# Reworking a nanobody against a VapC family toxin, one mutation at a time

The target is a type II toxin-antitoxin system VapC family toxin from Treponema, possibly a single domain of it.

Target sequence: MNVLVDTNVIIDWLLVRPKNGKNAEKTMRYLMAKNAEGYVSSHSLTDLYFCIRKEFSKSERQKLLQFILSKFNVITEEKSDFETVLNEDDLDDLEDGLQMQCAKKANLDYIITENTKDFSTSFVQVLSTSDFLALIGE

Starting nanobody sequence: QVQLAESGGGLVQPGGSLRLSCSASGGNIIIRPMGWYRQAPGKQRELVASIYRGSSGTTNYADSVKGRFTISRDNVEKRVYLEMNNLKPEDTAVYYCNAFLLVDDYWGQGTQVTVSS

Predicted complex (target, then binder):
């Protein structure tokens, strides 16, 4: 089973945010234990680095990215991916579009995100962390 | 190797105060949530207080300690503190520091707190 993890799930895990932090923790632990193959897009890494800048020092953020690279596969965006996403008539958010395109081109099984509404046009099936945990019997 | 070390426990009279401290060591470590648990003889280990890394430093307390105990943390020094005021005999327990890192959580060896006349 191959799944793309949206940046917000990683942030929920790192900060243990009140709404979704517990499920993000379980999801991330399951993937880090290699019970399934976890993927992140390359732009998610730069996004993560920026988004956690108030909570983590530069040194800590560098170590976090190195750790994620050691546990997760990376899908690189290419020129053709941007062209595909930018030609969508209904493009609302470029970053979400790139996540969906990366999951599609890599033939992934699921995208894991709490923003399921924003991924409503995804070809690849979208699961919340709670849906994913139910799927794997957690 | 990651190690957590508690200090500040001891014997105190009812109504007294103690300040527990926990330091994390083990090189360049990243600590997510930190917290305090306690275990009295013959009882299960229970959450006392936890503190998260988020921008507000969100805290959580057991009902039995709300208003009497205060948790705080120092992310630079990798420390967590528990200020315990108006201590009661039922607060008597071994207090354990807990920290969640990236892969696993870690526990200290515990510090004894005894509240008695």
């Amino acid at each position: 089973m191959n799944v793309l993890v949206d940046t917000n799930v990683i942030i929920d895990w790192l900060l243990v945010r009140p709404k979704n932090g517990k499920n993000a923790e379980k999801t991330m632990r399951y993937l880090m234990a290699k019970n399934a193959e976890g993927y992140v897009s390359s732009h998610s890494l730069t996004d993560l680095y920026f988004c956690i800048r108030k909570e983590f020092s530069k040194s800590e953020r560098q170590k976090l990215l190195q750790f994620i690279l050691s546990k997760f596969n990376v899908i690189t965006e290419e020129k053709s991916d941007f062209e595909t996403v930018l030609n969508e008539d209904d493009l609302d958010d470029l970053e979400d579009g790139l996540q969906m395109q990366c999951a599609k081109k890599a033939n992934l099984d699921y995208i894991i995100t709490e923003n399921t509404k924003d991924f409503s046009t995804s070809f690849v099936q979208v699961l919340s962390t709670s849906d994913f945990l139910a799927l794997i019997g957690e | 190797q990651v190690q957590l070390a508690e200090s500040g426990g001891g014997l105190v009279q009812p109504g007294g105060s103690l300040r527990l401290s926990c330091s994390a060591s083990g090189g360049n470590i990243i600590i997510r949530p930190m917290g305090w648990y306690r275990q009295a003889p013959g009882k299960q280990r229970e959450l006392v207080a936890s503190i998260y890394r988020g921008s507000s430093g969100t805290t959580n307390y057991a009902d039995s300690v709300k208003g009497r105990f205060t948790i705080s943390r120092d992310n630079v020094e990798k420390r967590v503190y528990l200020e315990m005021n108006n201590l009661k005999p039922e607060d008597t327990a071994v207090y354990y520091c807990n920290a969640f890192l990236l892969v696993d959580d870690y526990w200290g060896q515990g510090t004894q707190v005894t509240v008695s006349s």

No laboratory measurement stands behind what follows; the structures and the effects on binding are all computational predictions.

1. The first round replaces a CDR2 aromatic with a positive charge: Y52R, counting residues sequentially along the nanobody chain. In the starting design, Y52 only grazes L15 and V16 in a loop region of the target. Consider Y52R in this background, and the prediction is that it worsens binding. The model finds no dependable position for the R52 side chain, so no new contact can be credited to it. A plausible reading is that the long, charged side chain finds no settled partner beside these two greasy target residues. The starting design remains the parent sequence.

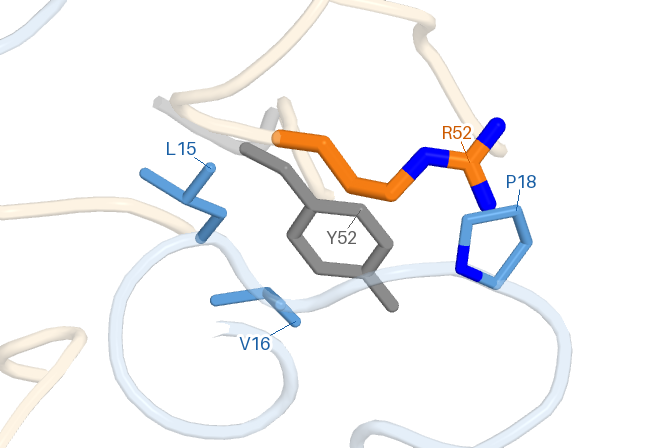
Close-up of Y52R near target residues L15, V16 and P18, with the old side chain in gray, the new one in orange and the target's residues in blue. Only one of the repeated predictions is pictured each time, with dashes for its possible hydrogen bonds; the text follows the consensus of the predictions, so the two can differ.

2. R32K swaps one positively charged CDR1 residue for another. The binder's R32 is busy: it forms a salt bridge with the target's E25, hydrogen-bonds to the backbone of W13, and lies against W13 and L14. Carrying R32K, the binder is predicted to form a weaker interaction with the target than the parent sequence does. K32 has no reliably modelled position, so none of the arginine's contacts can be assumed to survive. Since lysine keeps the positive charge, the likely lesson is that charge alone does not replace arginine's larger, more versatile polar group. The parent sequence stands.

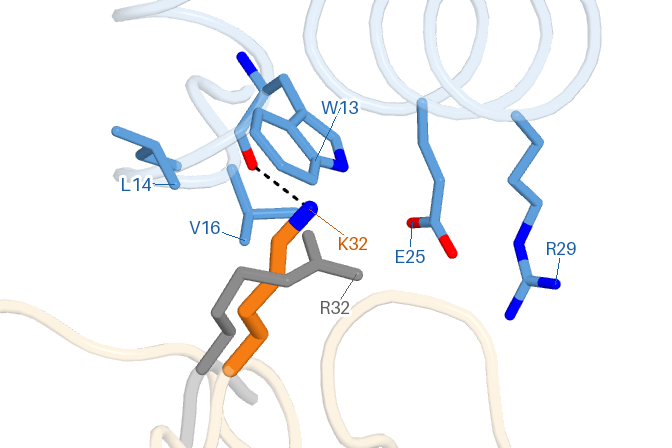
Close-up of R32K, with target residues W13, L14, V16, E25 and R29.

3. L102N puts a polar amide in place of a greasy side chain in CDR3. L102 sits against W13, L64 and F67 of the target, a thoroughly hydrophobic group. Against the target, the L102N variant is predicted to perform worse than the parent sequence. The new side chain is not placed with any confidence. Asparagine is about the size of leucine but polar, so the probable cost is the loss of a hydrophobic match, with nothing polar clearly gained in return. The parent sequence is kept.

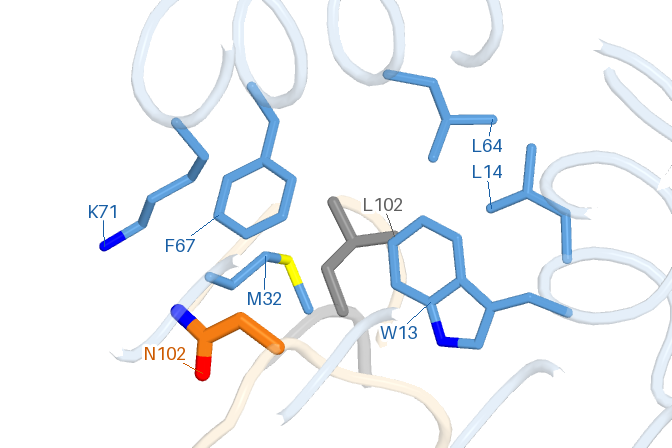
Close-up of L102N, with target residues W13, L14, M32, L64, F67 and K71.

4. D105T removes a negative charge from CDR3. The binder's D105 comes close to the target's R29, an opposite charge, but makes only marginal contact with it. With D105T, the predicted hold of the binder on the target is essentially unchanged. T105 has no lasting contact with the target at all. The aspartate's brush with R29 was probably too slight to matter, even though the charges are complementary. With no gain to carry forward, the parent sequence keeps D105.

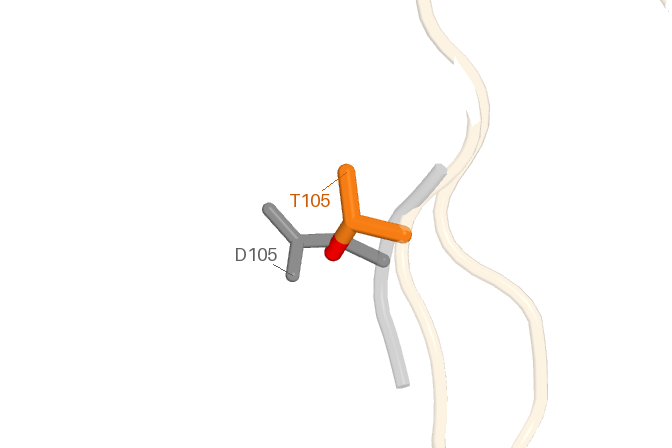
Close-up of D105T, where no target residue is near enough to be drawn.

5. F100L trades an aromatic CDR3 side chain for a smaller aliphatic one. F100 touches the target only lightly, at R29. If the binder undergoes F100L, its complex with the target is predicted to form more readily. L100 still makes only light contact, now with both E25 and R29. That small shift does not explain the improvement; the smaller side chain may simply fit the region better, but the contacts do not show it. F100L is carried forward, and the parent sequence now has L100.

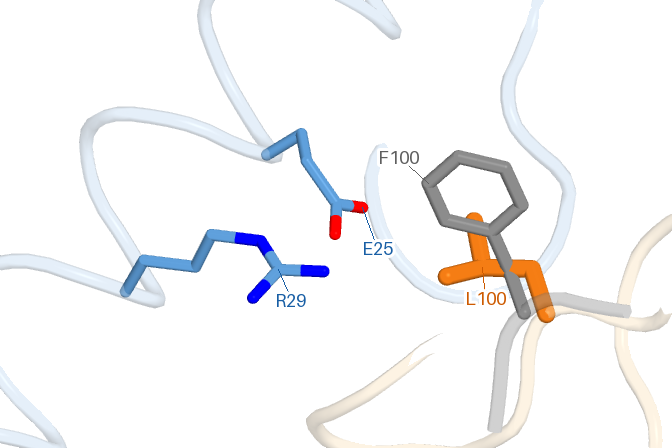
Close-up of F100L, with target residues E25 and R29.

6. P33A shortens a CDR1 residue and removes proline's rigid ring. In the parent sequence, P33 rests against the target's V16. Consider P33A, which is predicted to improve binding. Oddly, A33 has no steady contact with the target, so the gain comes despite a lost hydrophobic touch. The contacts offer no direct explanation. Alanine is smaller and less rigid than proline, which may let the surroundings settle better, but that is only a possibility. The parent sequence now carries both F100L and P33A.

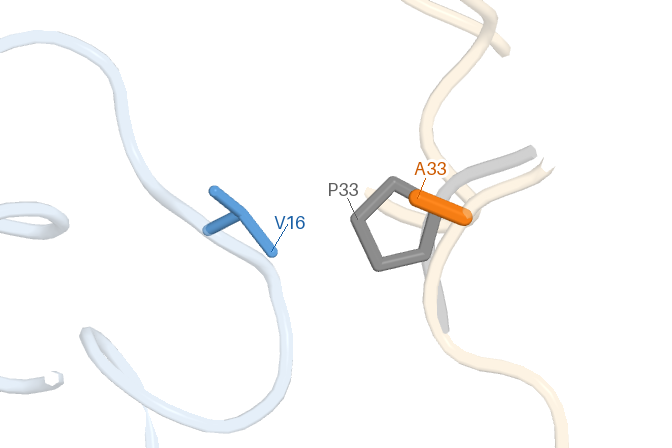
Close-up of P33A, with target residue V16.

7. Y52R returns, this time in a binder that already has L100 and A33. Here Y52 lies against the target's V16, a fuller contact than it had in the starting design. Carrying Y52R, this binder is predicted to form a stronger interaction with the target than the parent sequence does. R52 now has a modelled role: it hydrogen-bonds to the backbone of L15 and keeps the packing on V16. Its neighbor R53 also comes to rest against E55. The arginine probably helps by adding a polar contact without giving up the greasy one. The same mutation was predicted to hurt in round 1, so its value seems to depend on the background, though the rounds do not show whether L100, A33 or both make the difference. Y52R joins the parent sequence.

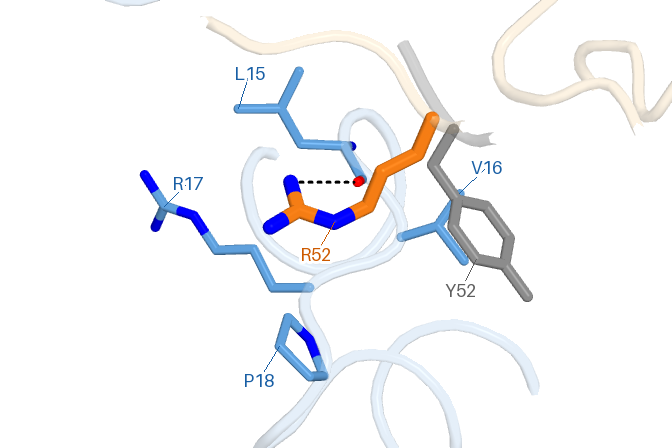
Close-up of Y52R in the later background, with target residues L15, V16, R17 and P18.

8. I31F enlarges a CDR1 side chain and makes it aromatic. I31 makes only slight contact with the target's F56. Against the target, the I31F variant is predicted to perform worse than the parent sequence. F31 also does no more than graze F56, so the added aromatic surface earns no real stacking. Meanwhile R53 loses its packing on E55. The larger ring may disturb its surroundings, though the contacts alone do not prove it. I31 stays in the parent sequence.

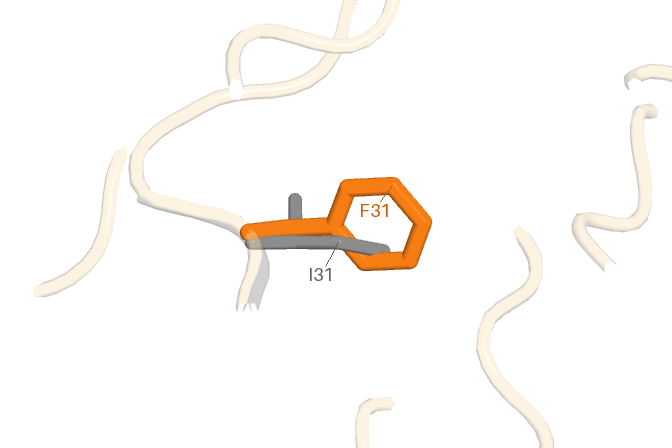
Close-up of I31F, where no target residue is near enough to be drawn.

9. L102R brings a long, positively charged side chain to the CDR3 position that sits against W13, L64 and F67. With L102R, the predicted hold of the binder on the target loosens greatly. R102 still packs on L64 and F67 but no longer on W13, while L100 gains packing on V16. That gain evidently does not compensate. The likely problem is a charge placed among hydrophobic target residues with no salt bridge to repay it. The parent sequence retains L102.

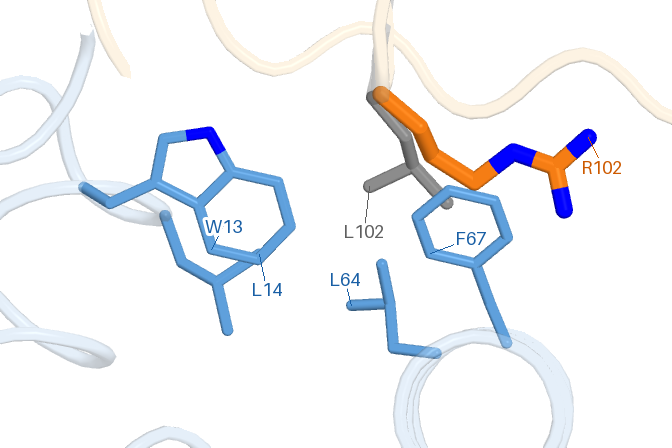
Close-up of L102R, with target residues W13, L14, L64 and F67.

10. L102Y tests the same position with a large aromatic that also carries a hydroxyl. The leucine it replaces has the same three hydrophobic neighbors, W13, L64 and F67. If the binder undergoes L102Y, its complex with the target is predicted to form less readily. Y102 keeps its packing on L64 and F67, and its backbone hydrogen-bonds to W13, but the side-chain packing on W13 is gone. V103 also picks up packing on M32. The extra contacts do not rescue the variant, perhaps because tyrosine is bulkier and more polar than the site prefers. The parent sequence is unchanged.

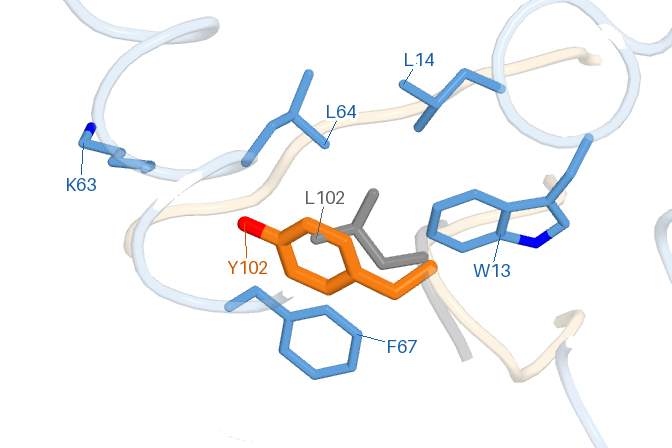
Close-up of L102Y, with target residues W13, L14, K63, L64 and F67.

11. R53F replaces a charged CDR2 residue with a greasy aromatic. R53 forms a salt bridge with the target's E60, hydrogen-bonds to the backbone of E55, and packs on E55 and F56. Consider R53F, which is predicted to worsen binding severely. F53 retains only a faint contact with E55, and the hydrogen bond from R52 moves from the backbone of L15 to that of V16. The loss of the positive charge facing E60 is the most likely reason, since phenylalanine cannot form a salt bridge. R53 remains in the parent sequence.

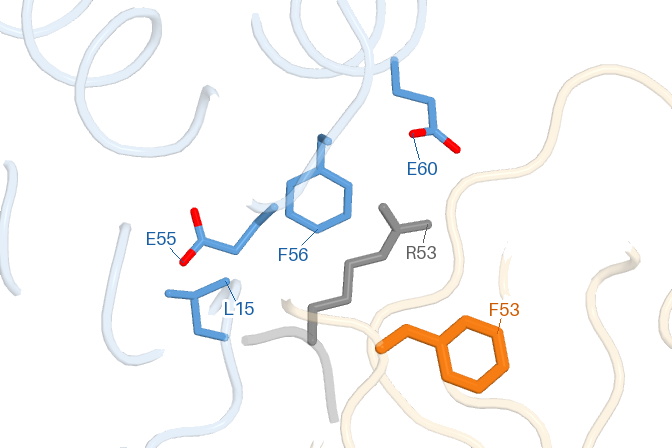
Close-up of R53F, with target residues L15, E55, F56 and E60.

12. I30F exchanges a branched aliphatic CDR1 residue for a larger aromatic. I30 packs on F56, E60, K63 and L64 of the target. Carrying I30F, the binder is predicted to form a weaker interaction with the target than the parent sequence does. F30 keeps F56, E60 and L64 but loses K63, and N28 loses its packing on K63 too. CDR2 rearranges: R52 gives up V16 for packing on L15 and a salt bridge with E55, S55 hydrogen-bonds to the backbone of the target's K54, and R53 loses its hydrogen bond to the backbone of E55. The added bulk probably forces this reshuffling, whose gains do not cover its losses. I30 is retained.

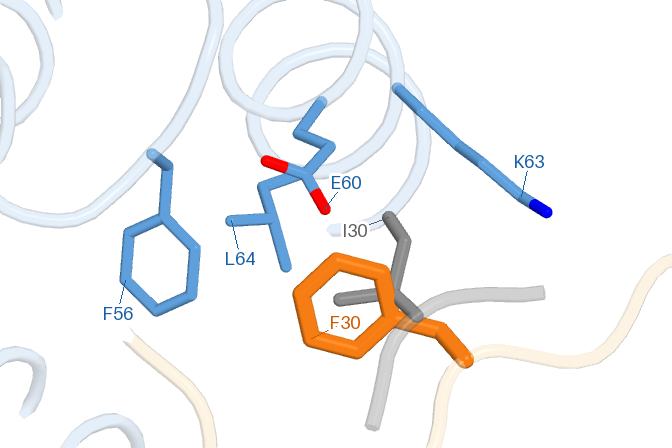
Close-up of I30F, with target residues F56, E60, K63 and L64.

13. S56E adds a negative charge at a CDR2 position where the serine has no steady contact with the target. Against the target, the S56E variant is predicted to perform on par with the parent sequence. E56 makes no steady contact either. The simplest inference is that this position lies too far from the target for the new charge to count for much. The parent sequence keeps S56.

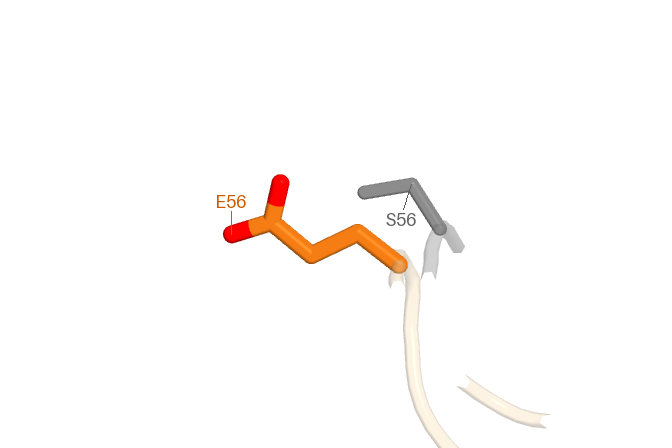
Close-up of S56E, where no target residue is near enough to be drawn.

14. R53Y offers an aromatic with a polar hydroxyl where R53 holds E60 by a salt bridge, hydrogen-bonds to the backbone of E55, and packs on E55 and F56. With R53Y, the predicted hold of the binder on the target loosens greatly. Y53 keeps the packing on F56 but none of the arginine's other contacts. The backbone of S55 gains a hydrogen bond to E55, and R52 again switches its hydrogen bond from the backbone of L15 to that of V16. Aromatic packing on F56 seems a poor substitute for a positive charge beside acidic residues. The parent sequence holds on to R53.

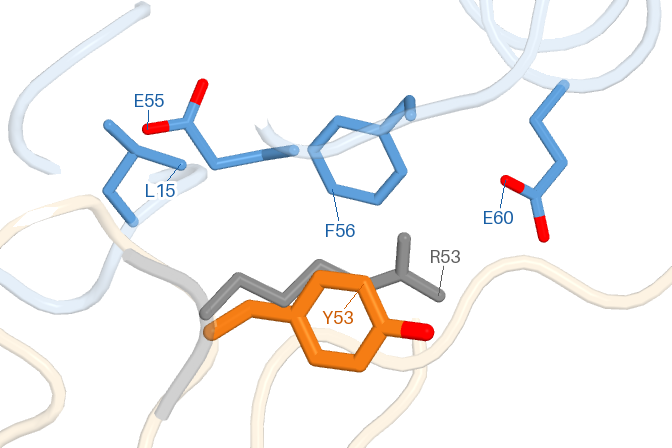
Close-up of R53Y, with target residues L15, E55, F56 and E60.

15. I30N makes CDR1 position 30 polar. The isoleucine lies against F56, E60, K63 and L64, a mixed patch in which F56 and L64 supply the greasy surface. If the binder undergoes I30N, its complex with the target is predicted to form far less readily. The model cannot place N30 reliably, so no replacement contact is apparent. The loss of hydrophobic character is the likely cause. I30 stays.

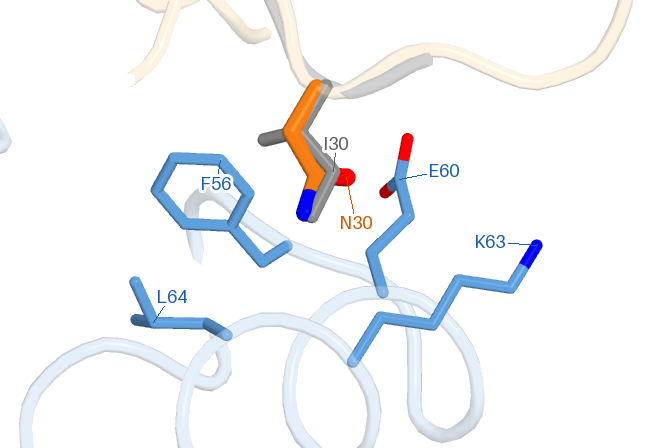
Close-up of I30N, with target residues F56, E60, K63 and L64.

16. L100D puts a negative charge at the CDR3 position where L100 lightly touches V16 and E25. Consider L100D, which is predicted to worsen binding severely. D100 does form a salt bridge with the target's R29, but it also sits close to E25, which carries the same charge. Elsewhere, R32 gains packing on V16 and R53 loses its packing on E55. Repulsion from E25 probably outweighs the attraction to R29. The parent sequence keeps L100.

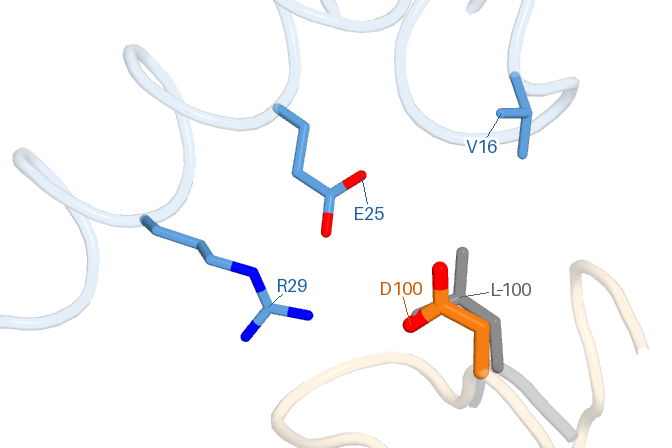
Close-up of L100D, with target residues V16, E25 and R29.

17. V103Q replaces a small greasy CDR3 side chain with a longer polar one. V103 packs on the target's F67, while its backbone hydrogen-bonds to R29. Carrying V103Q, the binder is predicted to form an interaction that roughly matches that of the parent sequence. Q103 keeps both contacts. As the hydrogen bond comes from the backbone, it need not depend on the side chain, which may be why the swap is tolerated. With no predicted advantage, V103Q is not carried forward.

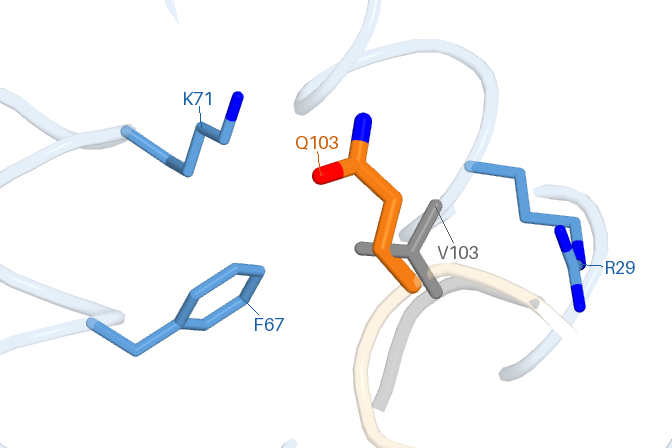
Close-up of V103Q, with target residues R29, F67 and K71.

18. R32E reverses the charge of the CDR1 residue that forms a salt bridge with E25, hydrogen-bonds to the backbone of W13, and packs on W13 and L14. Against the target, the R32E variant is predicted to perform far worse than the parent sequence. E32 has no trustworthy modelled position. A glutamate here would bring a negative charge toward the target's own E25, so repulsion in place of attraction is the likely reason. R32 is retained.

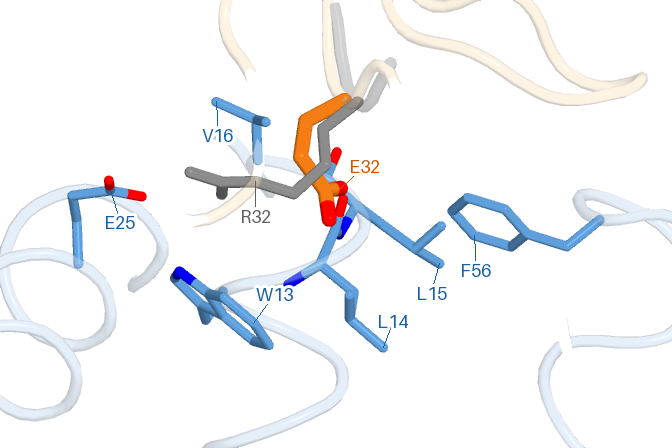
Close-up of R32E, with the variant laid onto the earlier design's pose and target residues W13, L14, L15, V16, E25 and F56.

The best design overall is therefore the one that emerged from round 7, combining F100L, P33A and Y52R. It is predicted to bind far better than the starting nanobody, though confidence in its modelled interface is only moderate.

Final nanobody sequence: QVQLAESGGGLVQPGGSLRLSCSASGGNIIIRAMGWYRQAPGKQRELVASIRRGSSGTTNYADSVKGRFTISRDNVEKRVYLEMNNLKPEDTAVYYCNALLLVDDYWGQGTQVTVSS

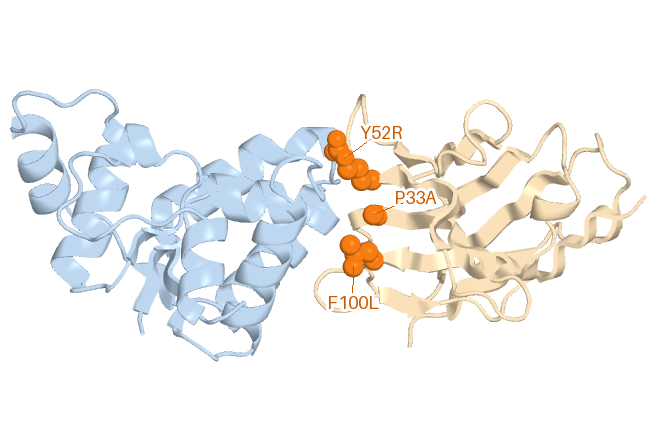
The whole final complex, with the target in pale blue, the binder in pale orange and the side chains that differ from the start shown as orange spheres.

What this target wants, as far as the predictions go, is a binder that matches two kinds of surface. The first is acidic. Binder positions 32 and 53 are best filled by arginine, facing E25 and E60 respectively. At 32, even lysine is predicted to be worse, and glutamate far worse; at 53, both aromatics tried are predicted to fail badly.

The second is hydrophobic. Position 102 favors leucine against W13, L64 and F67: asparagine, tyrosine and arginine are all predicted to lose ground, arginine the most. Position 30 favors isoleucine beside F56 and L64, with extra aromatic bulk disfavored and a polar amide much more so.

Other positions call for more caution. Position 100 favors leucine over phenylalanine, and a negative charge near E25 is best avoided. Alanine is preferred to proline at 33, for reasons the contacts leave open. Arginine at 52 is favored only in the background that already holds L100 and A33, where it reaches the backbone of L15 and packs on V16. Position 31 does not welcome phenylalanine. Position 103 accepts valine or glutamine, while the single changes tried at 56 and 105 make little predicted difference. N28, which hydrogen-bonds to K63, was never varied, so its importance remains untested.